The target is an IS110 family transposase from Neisseria.

Target sequence: MSTQYNCAGIDIAKRNFVIAVSSLSKTKTKTETNNPKGIAHTIEYLKKHNVALVVMESTGGLEIPAAKAIHRAGMAVIIANPRQTHQFAQSQSLTKTDAKDAQMLAFFAQMM

Starting minibinder sequence: SKRARLRQMLRRYFVRNRASPEEAGEARADFFESDPDNRLFGATPEILRRVFSEYAEQVIAEIRAQ

Backbone model:
């Protein structure tokens, strides 16, 4: 019996982060505080939406607490080299700001 | 919009270029594993292939339903 899996992208910042879960025809987003409470809420949200893979961009270590917690909760995590995400955005005529967008990160995981 | 551009890319890749879900899964797994600067937590080749191929199947089905 196959299980459908979703991908999510997370745009990590110092004080908060944006989670985007990509479905077939739309993307759902949520913003949480970058602290243990916000990470716990994020894990609940990801599980609710059957997320199996999370992609985030390396951001100088700000991403590590969330990445470790999400992995411990049973989900696979990729911390992508920003060079790859920026090159992908440029190849699709998207801006540099678009490269860090949680929605774009979820899509990047799905296309690359 | 960003969403419209991303949807157009999916249509080009899977419909116009006729990439199969299996080919998409393999390619994406290879892509993420080939860069040593990427950090993978539990993202084994098996999981990456499955997730990406299932996503590709869903995208193709959605495009055909339109």
């Amino acid at each position: 019996m196959s299980t459908q899996y979703n991908c999510a992208g997370i745009d990590i910042a110092k004080r908060n982060f944006v989670i985007a879960v990509s479905s077939l025809s739309k993307t759902k987003t949520k913003t949480e505080t970058n602290n243990p409470k916000g990470i716990a809420h994020t894990i609940e949200y990801l599980k609710k939406h059957n997320v199996a893979l999370v992609v985030m961009e390396s951001t100088g270590g700000l991403e590590i607490p969330a990445a470790k917690a999400i992995h411990r909760a049973g989900m696979a995590v990729i911390i992508a080299n920003p060079r790859q995400t920026h090159q992908f955005a440029q190849s699709q005529s998207l801006t540099k700001t678009d490269a860090k967008d949680a929605q774009m990160l979820a899509f990047f995981a799905q296309m690359m | 919009s960003k969403r419209a551009r991303l949807r157009q890319m999916l249509r080009r890749y899977f419909v116009r270029n006729r990439a199969s879900p299996e080919e998409a899964g393999e390619a994406r797994a290879d892509f993420f594993e080939s860069d040593p600067d990427n950090r993978l937590f539990g993202a084994t080749p098996e999981i990456l292939r499955r997730v990406f191929s299932e996503y590709a199947e869903q995208v193709i089905a959605e495009i055909r339903a339109q």

All structures and effects described here are computed predictions, plausible but not verified by measurement.

In the first trial, changing binder Leu6 to Trp gives a predicted affinity that is about conserved. In helix 1, Leu6 rests on target Phe107, and the larger indole also reaches target Phe88, Gln92 and Met104. The wider contact brings no clear benefit, so the starting design remains the incumbent.

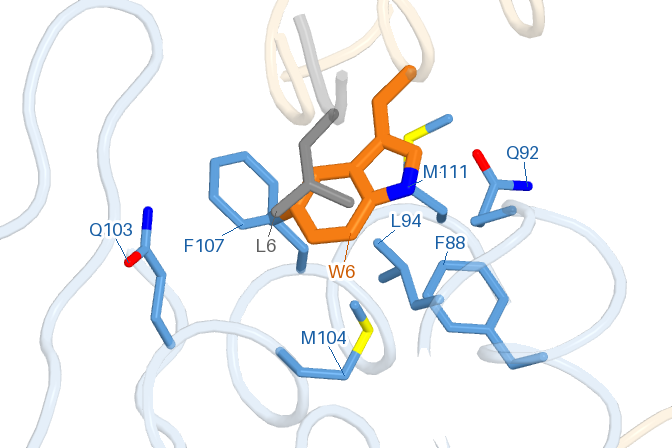
Leu6 to Trp, with the old side chain in gray, the new one in orange and target residues, including Phe88, Gln92, Met104 and Phe107, in blue. Dashes in these pictures mark polar contacts in a single prediction; only those that persist from model to model count as bonds in the text.

Once Arg3 to Leu is in the binder sequence, affinity is expected to be higher. Arg3, in helix 1, lies against target Lys26, whereas the leucine has no steady partner, so the gain may come from separating two positive charges. Binder Leu6 and Met9 also pick up target Leu24 and Met111, respectively, although binder Arg28 and Asp35 lose hydrogen bonds. This variant becomes the incumbent.

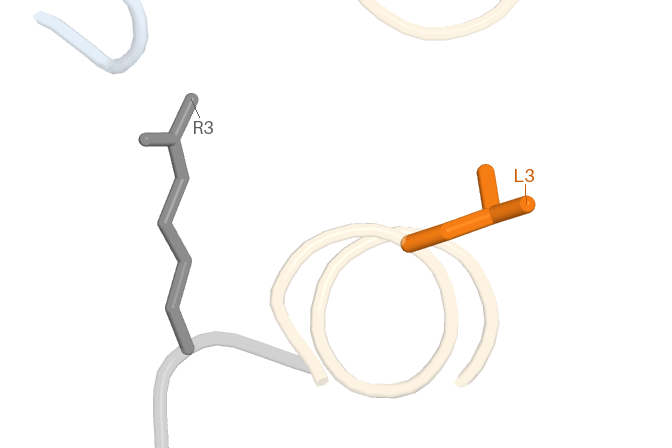
Arg3 to Leu, with no target residue near enough to draw.

The Phe32 to Val variant is dropped, as it is predicted to bind far worse. From binder helix 2, Phe32 sits among target Ile78, Phe108 and Met112. Valine is probably too short to fill this hydrophobic patch, and the variant cannot be placed reliably on the target.

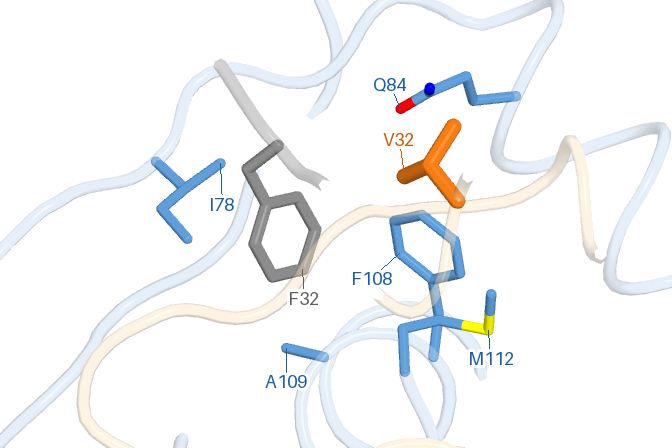
Phe32 to Val, beside target Ile78, Phe108 and Met112.

Introduced into the binder strand, Arg39 to Leu severely compromises predicted affinity. Arg39 pairs with target Ile79 through a backbone hydrogen bond, which leucine could in principle keep. That contact therefore does not explain why the variant lacks a well-defined binding mode.

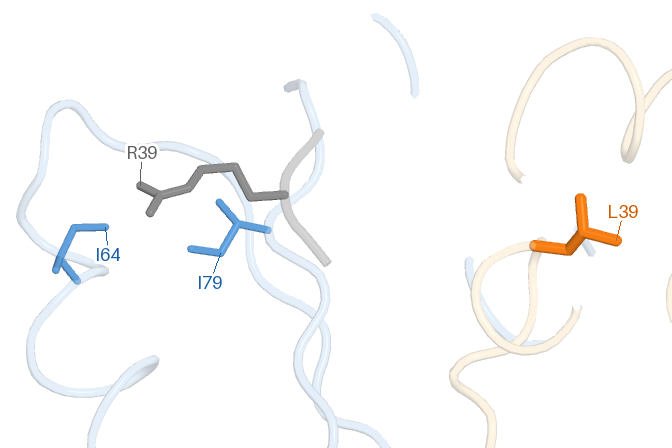
Arg39 to Leu, beside target Ile64 and Ile79.

With Val51 changed to Tyr in binder helix 3, computed affinity is much lower. Val51 fits against target Cys7, and no dependable complex emerges with tyrosine. The likely difficulty is a large ring in a space suited to a compact side chain.

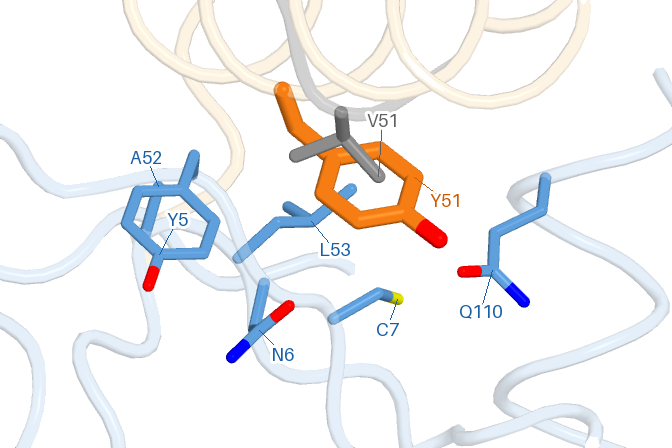
Val51 to Tyr, near target Tyr5, Cys7 and Leu53.

The Phe41 to Val variant is rejected, with far weaker modelled binding. Phe41, on the binder strand, forms a backbone hydrogen bond with target Val77 and lays its ring across His71, Val77 and Ile79. Valine suits a strand but presumably cannot cover this surface, and the binder's placement becomes uncertain.

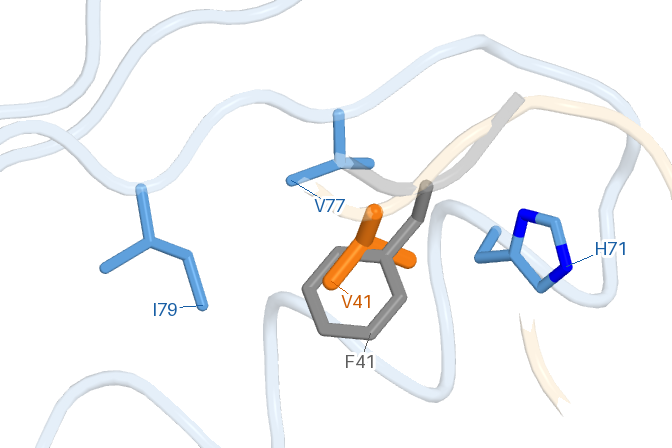
Phe41 to Val, beside target His71, Val77 and Ile79.

Changing binder Phe31 to Asp gives a predicted affinity that is greatly reduced. The helix 2 ring contacts target Gln84, Phe108 and Met112, while the aspartate variant has no convincing docked arrangement. Losing the ring and putting a charge against a largely nonpolar surface probably both contribute.

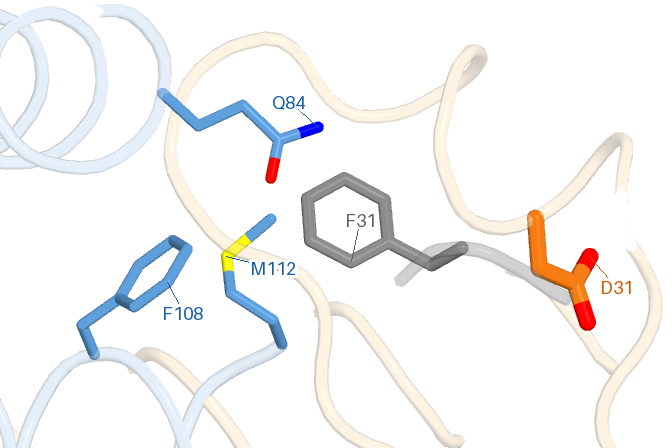
Phe31 to Asp, beside target Gln84, Phe108 and Met112.

Once Ala43 to Leu is in the binder, affinity is expected to fall sharply. Ala43, in the loop after the strand, touches target Ile78. Leucine is also nonpolar but leaves the complex poorly defined, which suggests that there is little room beyond a methyl group.

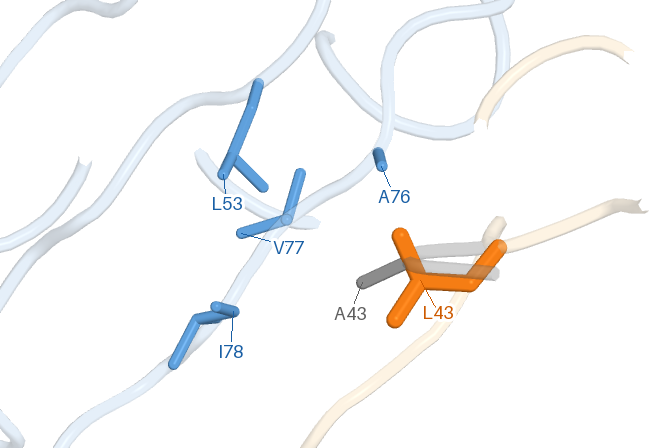
Ala43 to Leu, near target Leu53, Ala76, Val77 and Ile78.

The Glu62 to Ala variant is discarded because its predicted binding is much poorer. Glu62, late in binder helix 3, leans on target Leu24, and with alanine no reliable fit is found. This modest contact does not account for so large a loss.

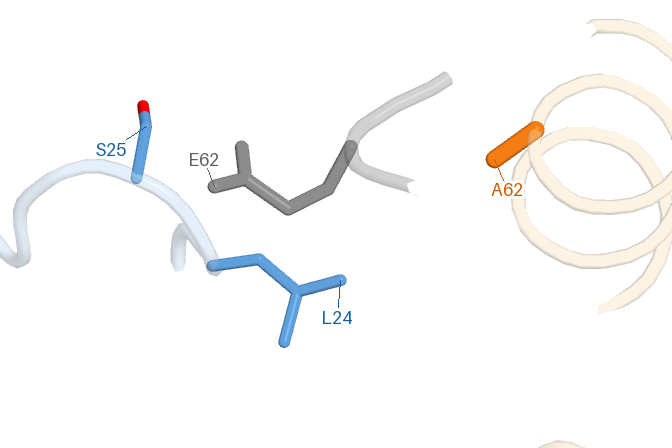
Glu62 to Ala, beside target Leu24 and Ser25.

Placed in binder helix 3, Tyr55 to Arg badly compromises computed affinity. The tyrosine packs against target Leu24 and Gln110, whereas the arginine variant has no settled position on the target. A flexible, charged side chain seems a poor substitute for the flat ring.

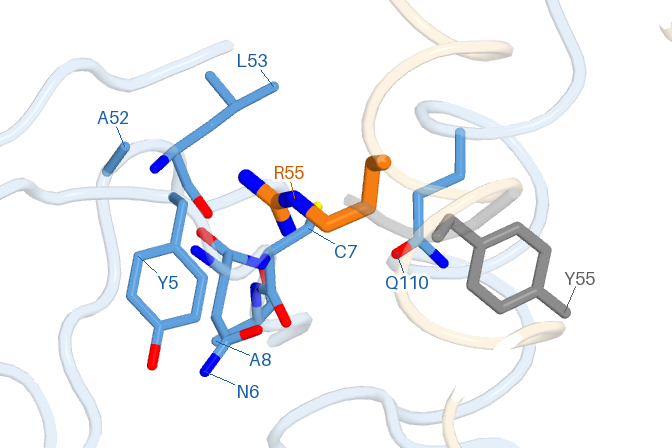
Tyr55 to Arg, near target Tyr5, Cys7, Leu53 and Gln110.

With binder Tyr55 changed to Met instead, predicted affinity is lower than the incumbent's. Methionine keeps target Gln110 and exchanges Leu24 for Cys7 as the binder shifts. Binder Lys2 gains a salt bridge to target Asp98, but binder Leu6, Ala43 and Val51 lose packing contacts. Both trials at this position suggest that the ring helps seat the binder, and Tyr55 stays.

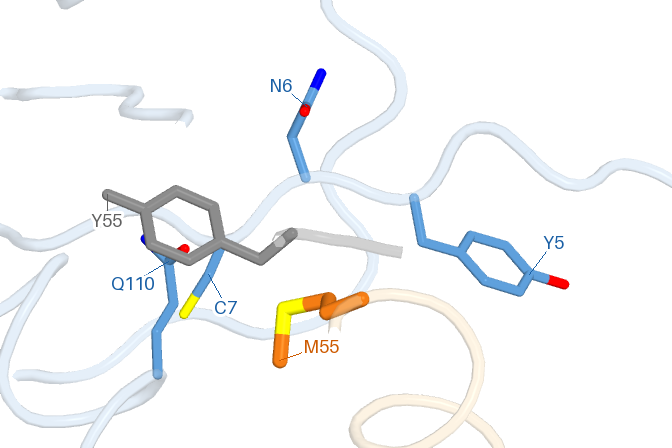
Tyr55 to Met, near target Tyr5, Cys7 and Gln110.

The Arg5 to Met variant is set aside, being predicted to bind far more weakly. Arg5, in binder helix 1, only grazes target Gln92 and Leu94, yet its replacement yields no trustworthy complex. The contacts offer no explanation.

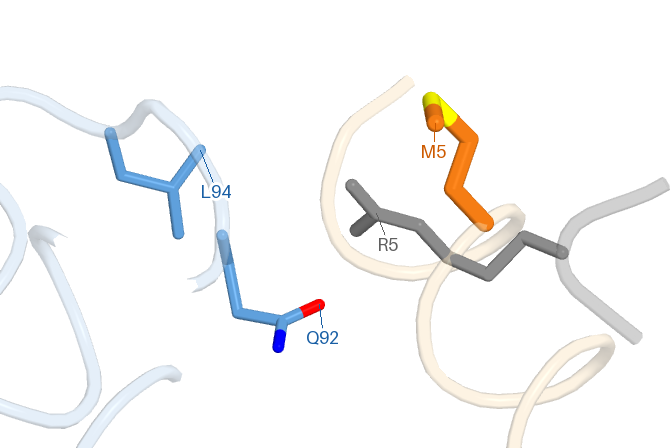
Arg5 to Met, beside target Gln92 and Leu94.

Introduced into binder helix 2, Arg28 to Leu gives a predicted affinity that is greatly improved. Arg28 lies on target Met112, while the leucine makes no lasting contact and the binder moves. Binder Lys2 now meets target Gly9 and forms a salt bridge and a backbone hydrogen bond with target Asp11. Meanwhile binder Phe31 leaves target Phe108 and Met112, and binder Leu6 leaves target Leu24. The benefit thus appears indirect, arising from the new seating. The variant, carrying Leu3 and Leu28, becomes the incumbent.

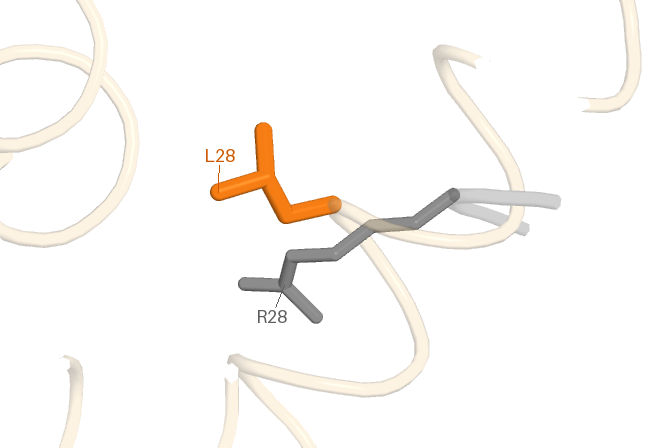
Arg28 to Leu, with no target residue close enough to show.

Once Lys2 to Pro is in the binder sequence, modelled affinity is higher. Lys2 forms salt bridges with target Asp11 and Glu57, and proline trades them for packing against target Ile10, Asp11, Val55 and Met56. Proline is well tolerated at the start of a helix, and its compact ring may suit this partly hydrophobic site better than a mobile charge. Pro2 joins the two leucines in the incumbent.

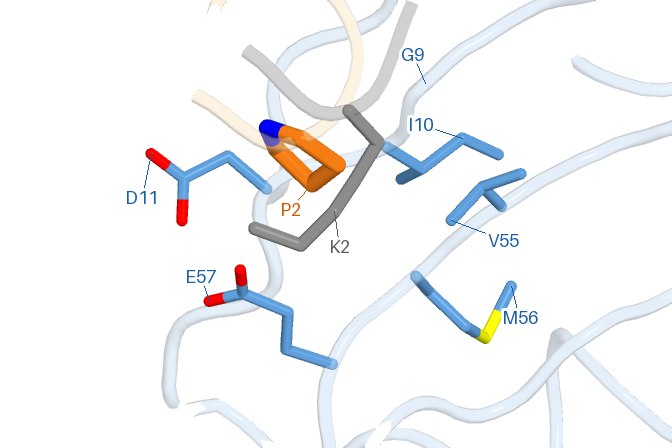
Lys2 to Pro, among target Ile10, Asp11, Val55, Met56 and Glu57.

The Val51 to Ile variant is dropped, as it is expected to bind worse. Binder Val51 now contacts target Tyr5, Cys7 and Leu53, and isoleucine keeps these while adding Ala52. Together with the tyrosine result, this suggests a tight site that even one more carbon crowds.

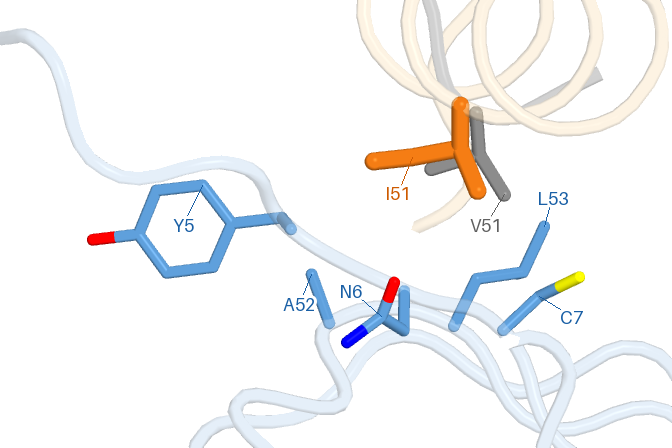
Val51 to Ile, among target Tyr5, Cys7, Ala52 and Leu53.

In the binder strand, Phe41 to Tyr leaves predicted affinity essentially conserved. Tyrosine retains the packing on target His71, Val77 and Ile79 and the backbone bond to Val77, while binder Asn38 gains a hydrogen bond to target Gln84. Given the loss with valine, the ring appears to be what matters, with the hydroxyl merely tolerated. The incumbent keeps Phe41.

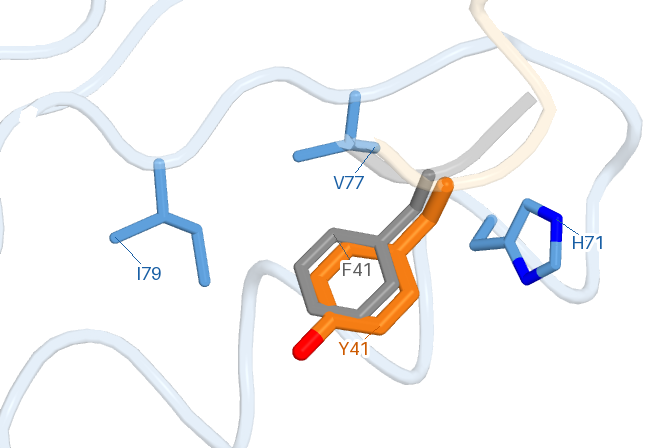
Phe41 to Tyr, beside target His71, Val77 and Ile79.

With binder Glu54 changed to Pro, computed affinity is far lower. Glu54 rests on target Tyr5 and hydrogen-bonds to its backbone, and proline does neither. The binder shifts, its Tyr55 losing target Cys7 and its Gln58 losing a hydrogen bond to the backbone of target Ser22. Unlike position 2, this site lies mid-helix, where proline probably distorts helix 3. The change is not kept.

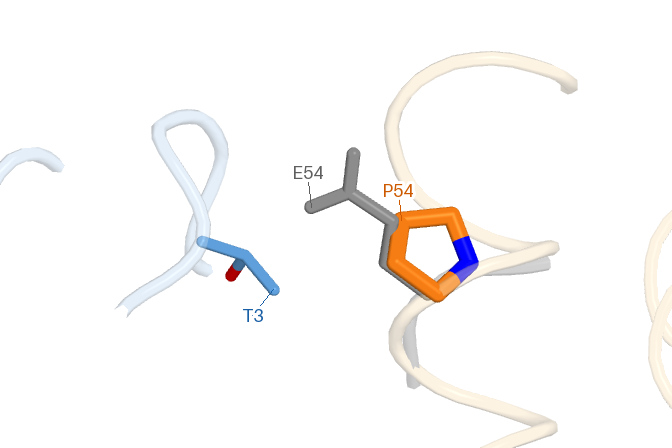
Glu54 to Pro, with target Thr3.

The best design overall carries Lys2 to Pro, Arg3 to Leu and Arg28 to Leu. Its interface is modelled with confidence, and it is predicted to bind far better than the starting design.

Final sequence: SPLARLRQMLRRYFVRNRASPEEAGEALADFFESDPDNRLFGATPEILRRVFSEYAEQVIAEIRAQ

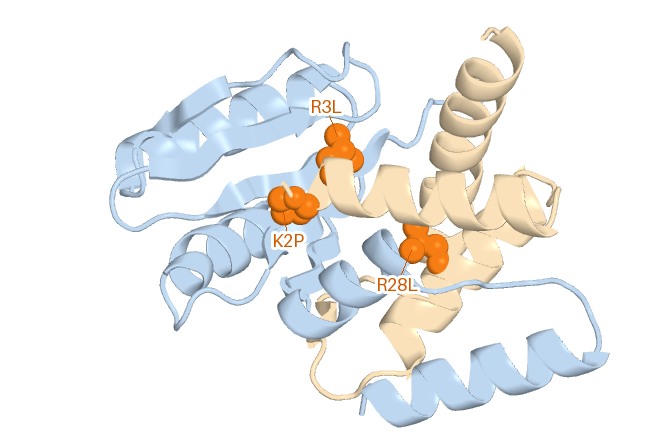
The final complex, with the target in pale blue, the binder in pale orange and the side chains that differ from the start as orange spheres.

Against this target, the predictions favor a binder strand whose Arg39 and Phe41 pair with the backbone of target Ile79 and Val77, supported by aromatic packing. Binder position 41 takes Phe or Tyr over target His71, Val77 and Ile79. Phenylalanine is favored at binder position 31, which in the final complex meets target Phe107, Phe108 and Met111, and at position 32, against target Ile78 and Ala80. Binder Arg39 also forms a salt bridge with target Glu63 in that complex.

In binder helix 3, the predictions favor a compact valine at position 51 against target Tyr5, Cys7 and Leu53, glutamate over proline at 54 beside target Tyr5, and tyrosine at 55 against target Cys7 and Ser22. Helix 1 does best with Pro2 near target Ile10, Val55 and Met56, followed by Leu3, which ends up against target Ala20, Val21 and Ser22. Leucine is also preferred to arginine at binder position 28, apparently through its effect on seating.

The binder changes to avoid are removing the rings at positions 31, 32, 41 and 55, adding bulk at 43 or 51, and placing proline in the middle of helix 3. Binder Arg5, which finally pairs with target Glu57, and binder Glu62 are also best retained, although their contacts when tested do not explain the predicted losses.